# A minibinder against a STAS/SEC14 domain-containing protein

The binder covers a largely hydrophobic surface of its target, a STAS/SEC14 domain-containing protein, formed by helices and their adjoining loops.

Target sequence: MISVETTSNNSILIITPQGPLERQDFETIGKEFDQAIVSSGKVTGLMIKMKSFPGWENFEAIATHLSFVAGHHRLIERIAVATDNSFLKLVPGLASYFVHPKIQVFDLSETEQAISWLETGVR

The starting design, a two-helix minibinder of 68 residues: SESEEEEEEERRERILMAFYAFLFMLAMLIAQLRRQNAGASEEERRRNRREAIEVLEQMIDMLNEHLN

In silico complex, binder last:
């Protein structure tokens, strides 16, 4: 289960996981992502805000997550991971070896700084 | 040359980090399998193993794409 928001100009998606991830969550993100592509030609930034990674409901959710990443990652310029969790702060560095977006970590209190970086690439 | 050494070191680091990321993802997949198998029937465990293998194959495909 997730919530998805967009910011000004519809080029930044903000994703907040709220429970174990399901296939439907990626359908929801995909619709918002596709709408952003139609509107502006790209997704400038993606923010993932989470205290902890909630896991997946089942293997279908994992497979869907992997397929979503494979199909969309080249269309994203920057990803901000907003978390205070020490283990989650390490994940972006590892993930960057599988995907094209630039990935940076921000504290949960740094949401405005994260949005600014997603928009400009300057931290 | 110094530029060639820097490129080779960067490539080695990318390969090493990709390998660690794969191991991390594998550990998460194993944890998911254990969670779903807890209290599961033998039929459910067989299904869970098949599904986990399919996810693992997907992970291997992703690794190959980024190493090539």
């Amino acid at each position: 289960m997730i919530s998805v928001e967009t910011t000004s100009n519809n080029s930044i998606l903000i994703i907040t996981p709220q429970g174990p991830l399901e296939r439907q969550d990626f359908e929801t993100i995909g619709k918002e992502f596709d709408q952003a592509i139609v509107s502006s030609g790209k997704v400038t930034g993606l923010m993932i805000k989470m205290k902890s990674f909630p896991g997946w409901e089942n293997f279908e959710a994992i497979a869907t997550h992997l397929s979503f990443v494979a199909g969309h990652h080249r269309l994203i310029e920057r990803i901000a991971v907003a978390t205070d969790n020490s283990f989650l702060k390490l994940v972006p560095g590892l993930a960057s070896y599988f995907v094209h977006p630039k990935i940076q970590v921000f504290d949960l209190s740094e949401t405005e700084q994260a949005i600014s970086w997603l928009e400009t690439g300057v931290r | 040359s110094e530029s060639e050494e820097e490129e080779e070191e960067e490539r080695r680091e990318r390969i090493l980090m990709a390998f660690y990321a794969f191991l991390f993802m594998l550990a998460m997949l194993i944890a998911q399998l254990r969670r779903q198998n807890a209290g599961a029937s033998e039929e459910e465990r067989r299904r869970n193993r098949r599904e986990a293998i399919e996810v693992l194959e997907q992970m291997i495909d992703m690794l190959n794409e980024h190493l090539n």

Every structure and binding outcome described here is computed, not measured. Each candidate is made by substituting binder residues in the running best, initially the starting design.

## 1. Positions 48 and 65

Leucine in place of Asn48, with glutamine in place of Glu65, likely makes a looser binder. On the second helix, Asn48 rests against target Phe59, while Glu65 has no steady partner. The candidate cannot be placed reliably, so the cause is unclear.

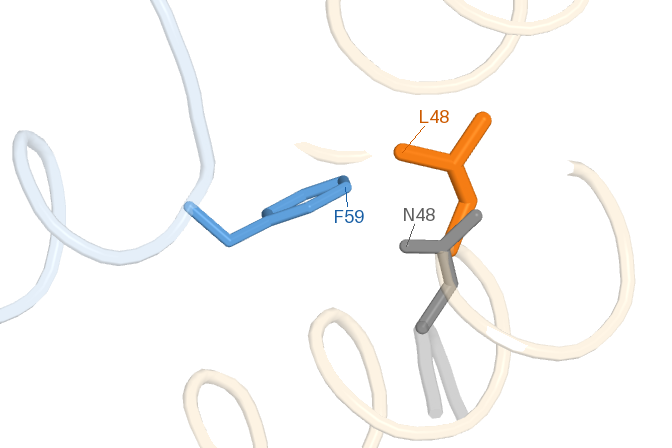
Leucine (orange) in place of Asn48 (gray), with target Phe59 (blue). Each close-up shows one of several predicted models, with close polar atoms joined by dashes; a bond that most other predictions lack is treated as absent in the text.

## 2. Positions 13 and 18

With phenylalanine in place of Glu13 and histidine in place of Ala18, the binder is predicted to engage about as strongly as the running best. Both original residues, on the first helix, only graze the target. Phe13 meets target Tyr97, while His18 hydrogen-bonds to that residue's backbone and lies against it and Phe98. These added contacts bring no evident advantage, and neither substitution is kept.

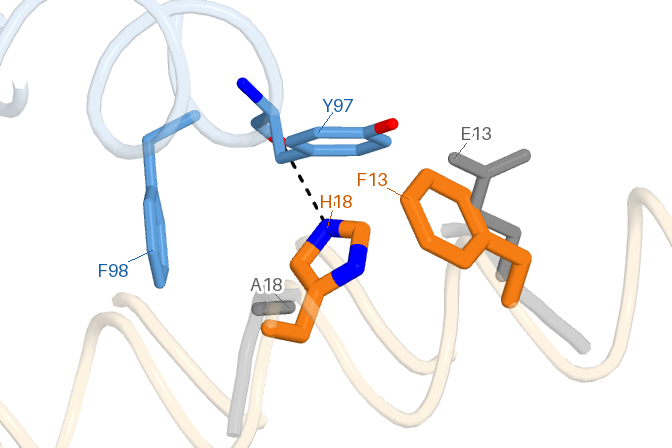
Histidine in place of Ala18 and phenylalanine in place of Glu13, with target Tyr97 and Phe98.

## 3. Positions 25 and 51

For glutamate in place of Met25 and methionine in place of Glu51, the computed verdict is a loss. Met25 touches target Phe98, and Glu51 touches target Phe59. No dependable pose emerges, but a charge beside Phe98 may be costly to strip of water.

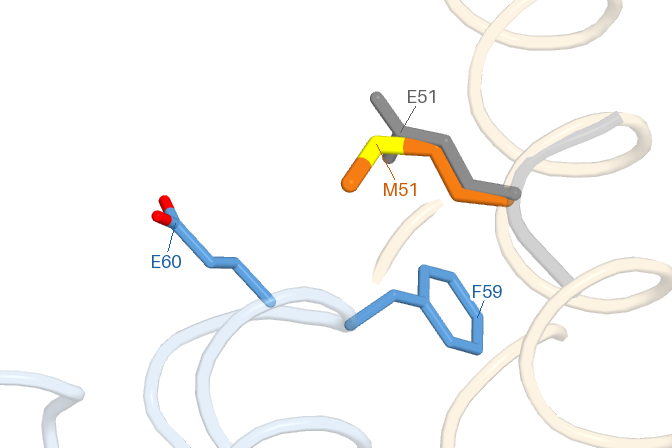
Methionine in place of Glu51, with target Phe59 and Glu60.

## 4. Positions 52 and 63

With aspartate in place of Ala52 and isoleucine in place of Leu63, predicted affinity goes down. The original residues meet target Phe59 and Phe98, respectively. The new contacts are uncertain, though a carboxylate is plausibly a poor neighbour for the Phe59 ring.

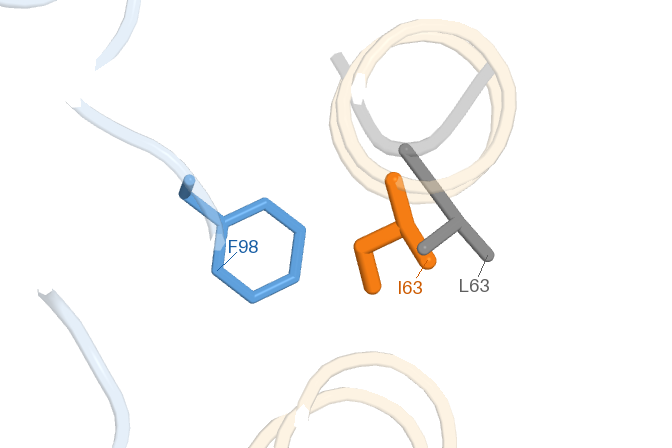
Isoleucine in place of Leu63, overlaid on the earlier pose, with target Phe98.

## 5. Positions 17, 36, 55 and 58

Given tyrosine in place of Met17, threonine in place of Gln36, methionine in place of Val55 and histidine in place of Gln58, modelled binding deteriorates. Met17 touches target Tyr97, and Val55 target Phe59 and Ile62. The glutamines hydrogen-bond to the target, Gln36 to the Phe59 backbone and Gln58 to Ser67 and the Ala63 backbone. Without a reliable new pose, no single change can be blamed.

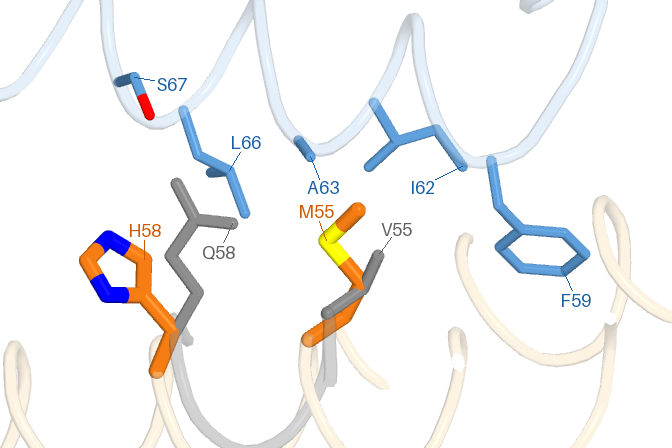
Methionine in place of Val55 and histidine in place of Gln58, with target Phe59, Ile62, Ala63, Leu66 and Ser67.

## 6. Positions 36 and 52

Phenylalanine in place of Gln36, with tyrosine in place of Ala52, likely makes a far tighter binder. Phe36 gives up the hydrogen bond but spreads across target Trp56, Glu57, Asn58 and Phe59. Tyr52 meets Phe59 with a ring where alanine offers only a methyl group. Aromatic packing from both helices probably explains the gain, though the two contributions cannot be separated. This candidate becomes the running best.

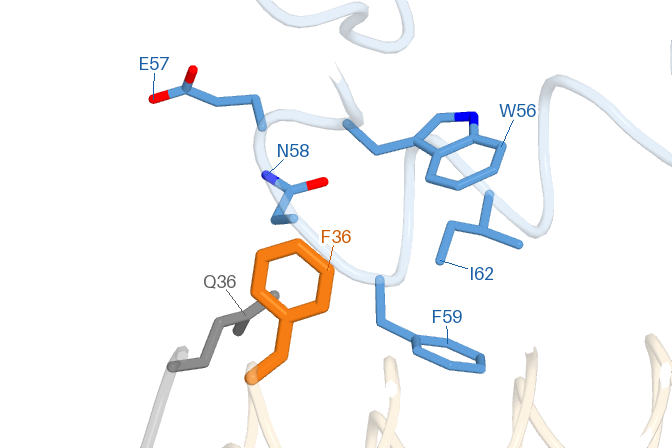
Phenylalanine in place of Gln36, with target Trp56, Glu57, Asn58 and Phe59.

## 7. Positions 33 and 65

With glutamine in place of Leu33 and tyrosine in place of Glu65, the binder is expected to engage far less strongly. In the running best, Leu33 touches target Phe59, and Glu65 now forms a salt bridge with target Arg74. The candidate's placement is unresolved, but losing either the hydrophobic side chain or the charge could matter.

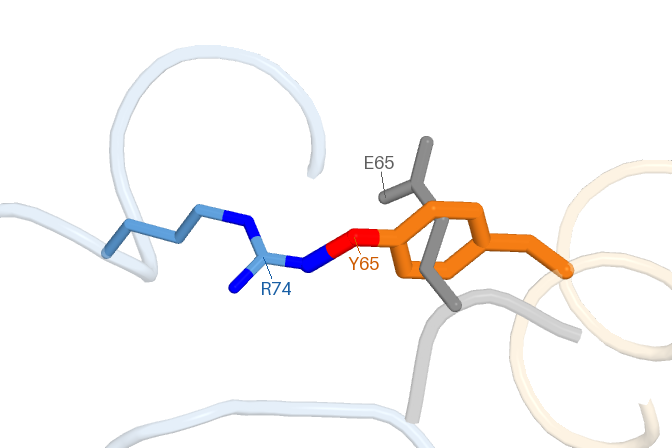
Tyrosine in place of Glu65, with target Arg74.

## 8. Positions 18 and 21

For glutamate in place of Ala18 and valine in place of Ala21, the predicted verdict is a large loss. Both alanines lie against target Tyr97, and Ala21 also meets target Leu94. Charge on this hydrophobic patch is a possible cause, with no trustworthy pose to confirm it.

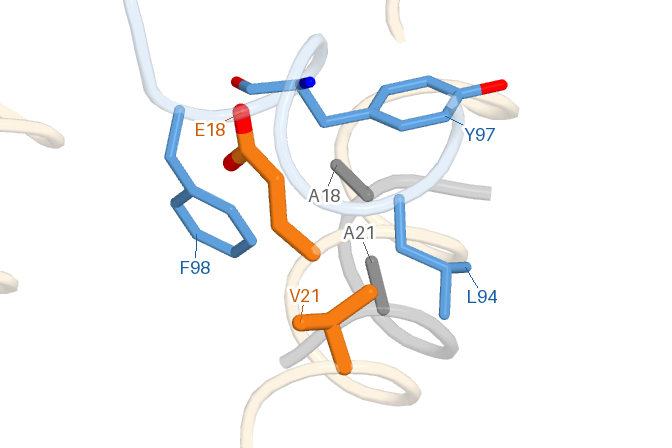
Valine in place of Ala21 and glutamate in place of Ala18, with target Leu94, Tyr97 and Phe98.

## 9. Positions 29 and 48

With tyrosine in place of Leu29 and serine in place of Asn48, computed affinity falls sharply. Both original residues border target Phe59. The new arrangement is uncertain: tyrosine may crowd that ring, and serine may fall short of it.

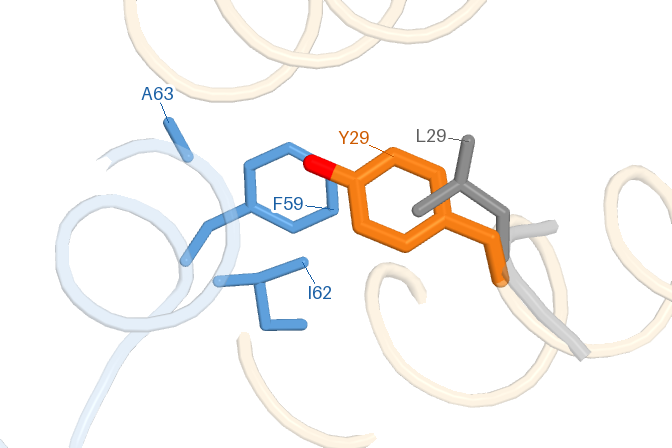
Tyrosine in place of Leu29, overlaid on the earlier pose, with target Phe59, Ile62 and Ala63.

## 10. Positions 51 and 55

Given aspartate in place of Glu51 and isoleucine in place of Val55, modelled binding holds about steady. Asp51 avoids the like charge of target Glu60 but forfeits a hydrogen bond to its backbone. Ile55 adds target Phe59 and Ile62 to valine's contacts, while binder His66 loses target Phe98 and Val99. The effects may cancel, and the running best stands.

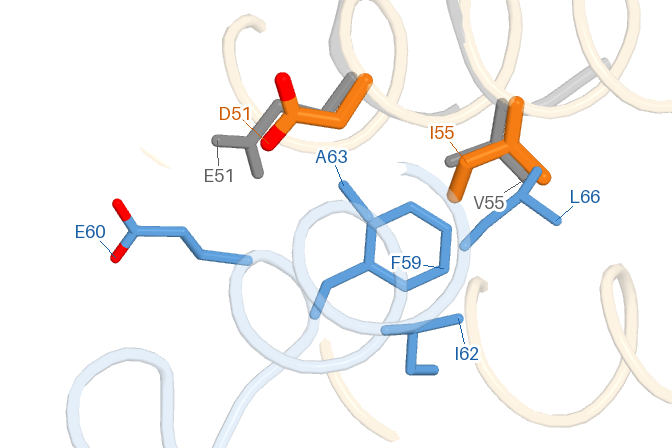
Isoleucine in place of Val55 and aspartate in place of Glu51, with target Phe59, Glu60, Ile62, Ala63 and Leu66.

## 11. Positions 18 and 36

Lysine in place of Ala18, with leucine in place of Phe36, likely makes a far looser binder. No convincing complex results. Lysine would bring charge beside target Tyr97, and leucine may cover the target's Trp56 to Phe59 stretch less well than a flat ring.

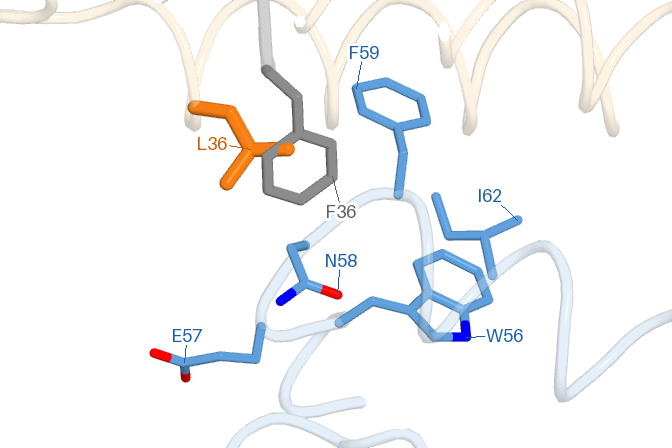
Leucine in place of Phe36, with target Trp56, Glu57, Asn58 and Phe59.

## 12. Positions 55 and 58

With alanine in place of Val55 and isoleucine in place of Gln58, the binder is predicted to engage more strongly. Val55 meets target Ala63 and Leu66, whereas Ala55 only brushes Leu66. Ile58 keeps glutamine's contact with target Leu66 and trades Ala70 for Ser67, perhaps offering the leucine a better hydrophobic partner. Binder Gln32 and Met62 also gain target Phe59 and Phe98, respectively, though some other contacts lapse. Both substitutions are carried forward.

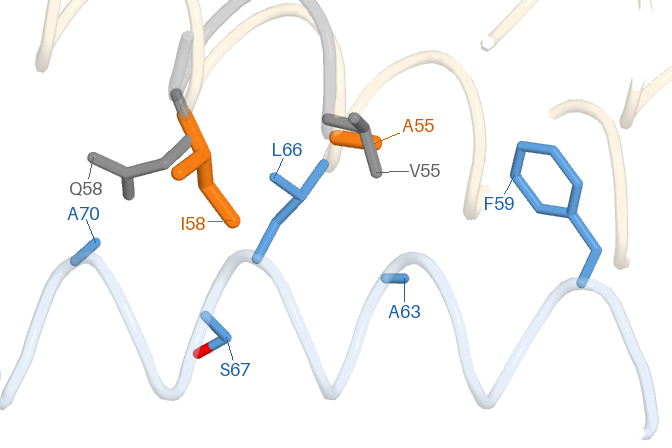
Isoleucine in place of Gln58 and alanine in place of Val55, with target Ala63, Leu66, Ser67 and Ala70.

## 13. Positions 24, 29, 32 and 58

For leucine in place of Phe24, glutamine in place of Leu29, lysine in place of Gln32 and tryptophan in place of Ile58, the computed verdict is a large loss. Phe24 touches target Leu94, Leu29 and Gln32 border target Phe59, and Ile58 meets target Leu66. Added polarity near Phe59 or bulk near Leu66 could be responsible, but the pose is undetermined.

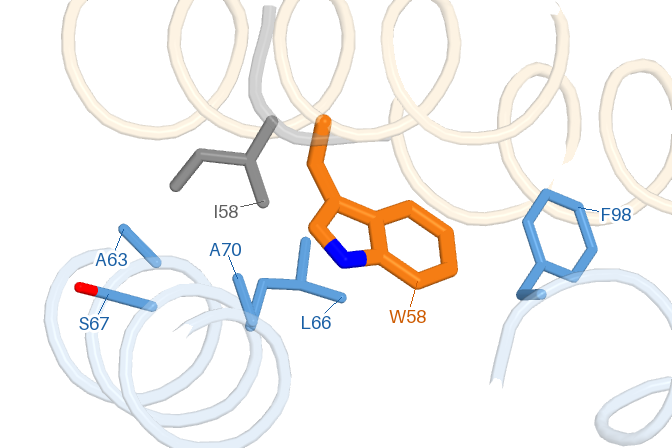
Tryptophan in place of Ile58, overlaid on the earlier pose, with target Leu66, Ser67 and Ala70.

## 14. Positions 20, 21, 29 and 66

With lysine in place of Tyr20, isoleucine in place of Ala21, valine in place of Leu29 and alanine in place of His66, predicted affinity goes up. Ala21 reaches only target Tyr97, whereas Ile21 spans Leu94, Tyr97 and Phe98. This fuller packing is a plausible, though unisolated, source of the gain. Val29 retains target Phe59, position 66 moves from target Tyr97 to Phe98, and position 20 stays without a steady partner. All four substitutions enter the running best.

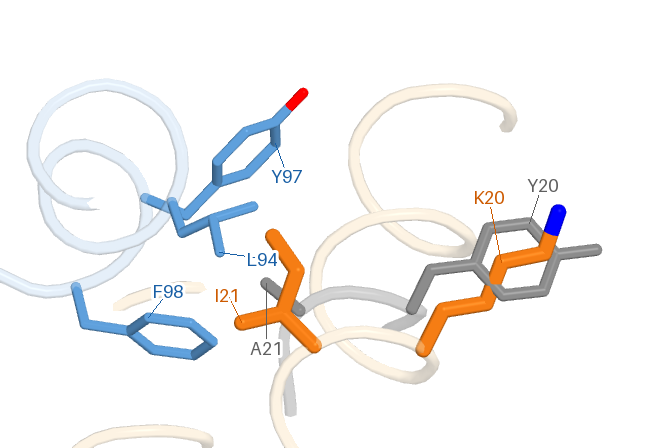
Isoleucine in place of Ala21 and lysine in place of Tyr20, with target Leu94, Tyr97 and Phe98.

## 15. Positions 2, 36, 52 and 55

Given arginine in place of Glu2, glutamine in place of Phe36, methionine in place of Tyr52 and valine in place of Ala55, modelled binding deteriorates greatly. The pose shifts, with position 2 still off the interface. Gln36 regains its hydrogen bond to the target's Phe59 backbone but loses Glu57, and both Met52 and Val55 touch Phe59. These contacts apparently cannot make up for the two aromatic rings.

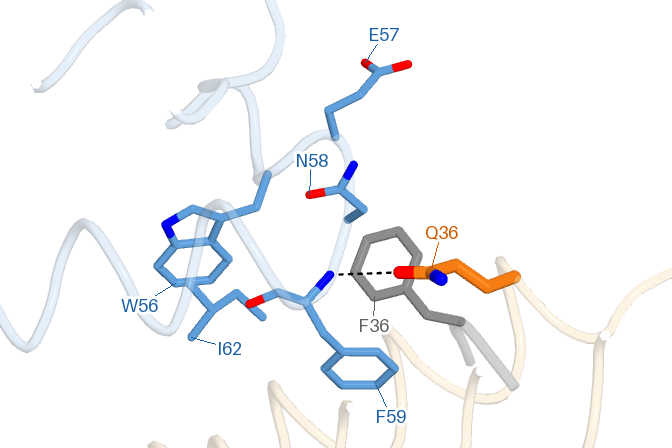
Glutamine in place of Phe36, with target Trp56, Glu57, Asn58 and Phe59.

## 16. Positions 21, 36, 55 and 58

Leucine in place of Ile21, aspartate in place of Phe36, leucine in place of Ala55 and asparagine in place of Ile58 likely make a far looser binder. The new contacts cannot be assigned with confidence. Small polar residues at 36 and 58 would presumably sacrifice hydrophobic packing on target Phe59 and Leu66.

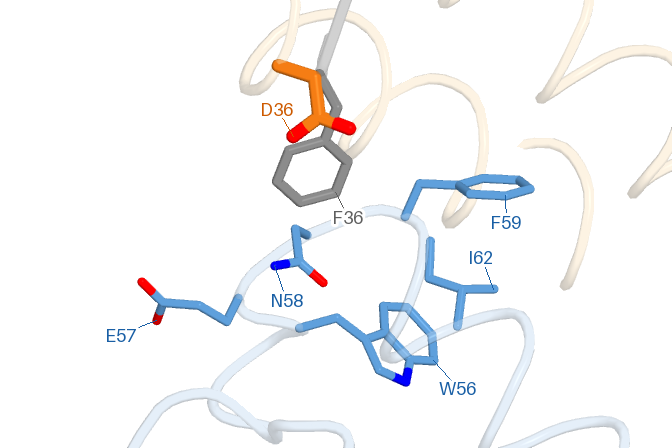
Aspartate in place of Phe36, with target Trp56, Glu57, Asn58 and Phe59.

## What the target asks of a binder

Candidate 14 is the best overall and is predicted to bind far better than the starting design. It combines the substitutions of candidates 6, 12 and 14.

Final sequence: SESEEEEEEERRERILMAFKIFLFMLAMVIAQLRRFNAGASEEERRRNRREYIEALEIMIDMLNEALN

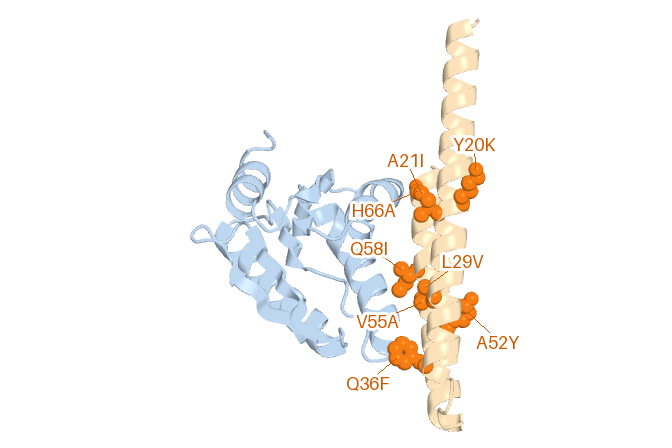
The final complex, with the target pale blue, the binder pale orange and side chains that differ from the start as orange spheres.

The predictions favor surrounding target Phe59 with aromatic rings at binder positions 36 and 52, supported by aliphatic residues at 29 and 33 and glutamine at 32. They also favor isoleucine at 21 against target Leu94, Tyr97 and Phe98, and isoleucine at 58 against target Leu66, paired with alanine at 55. At the edge, binder Glu65 complements target Arg74.

Candidates predicted to bind worse include those with charge at binder positions 18, 25, 32, 36 or 52, glutamine at 29 or 33, large rings at 29 or 58, or Phe36 removed. Because the substitutions always come in groups, these preferences remain inferences. Overall, the predictions favor well-fitted hydrophobic packing, even at the cost of a hydrogen bond.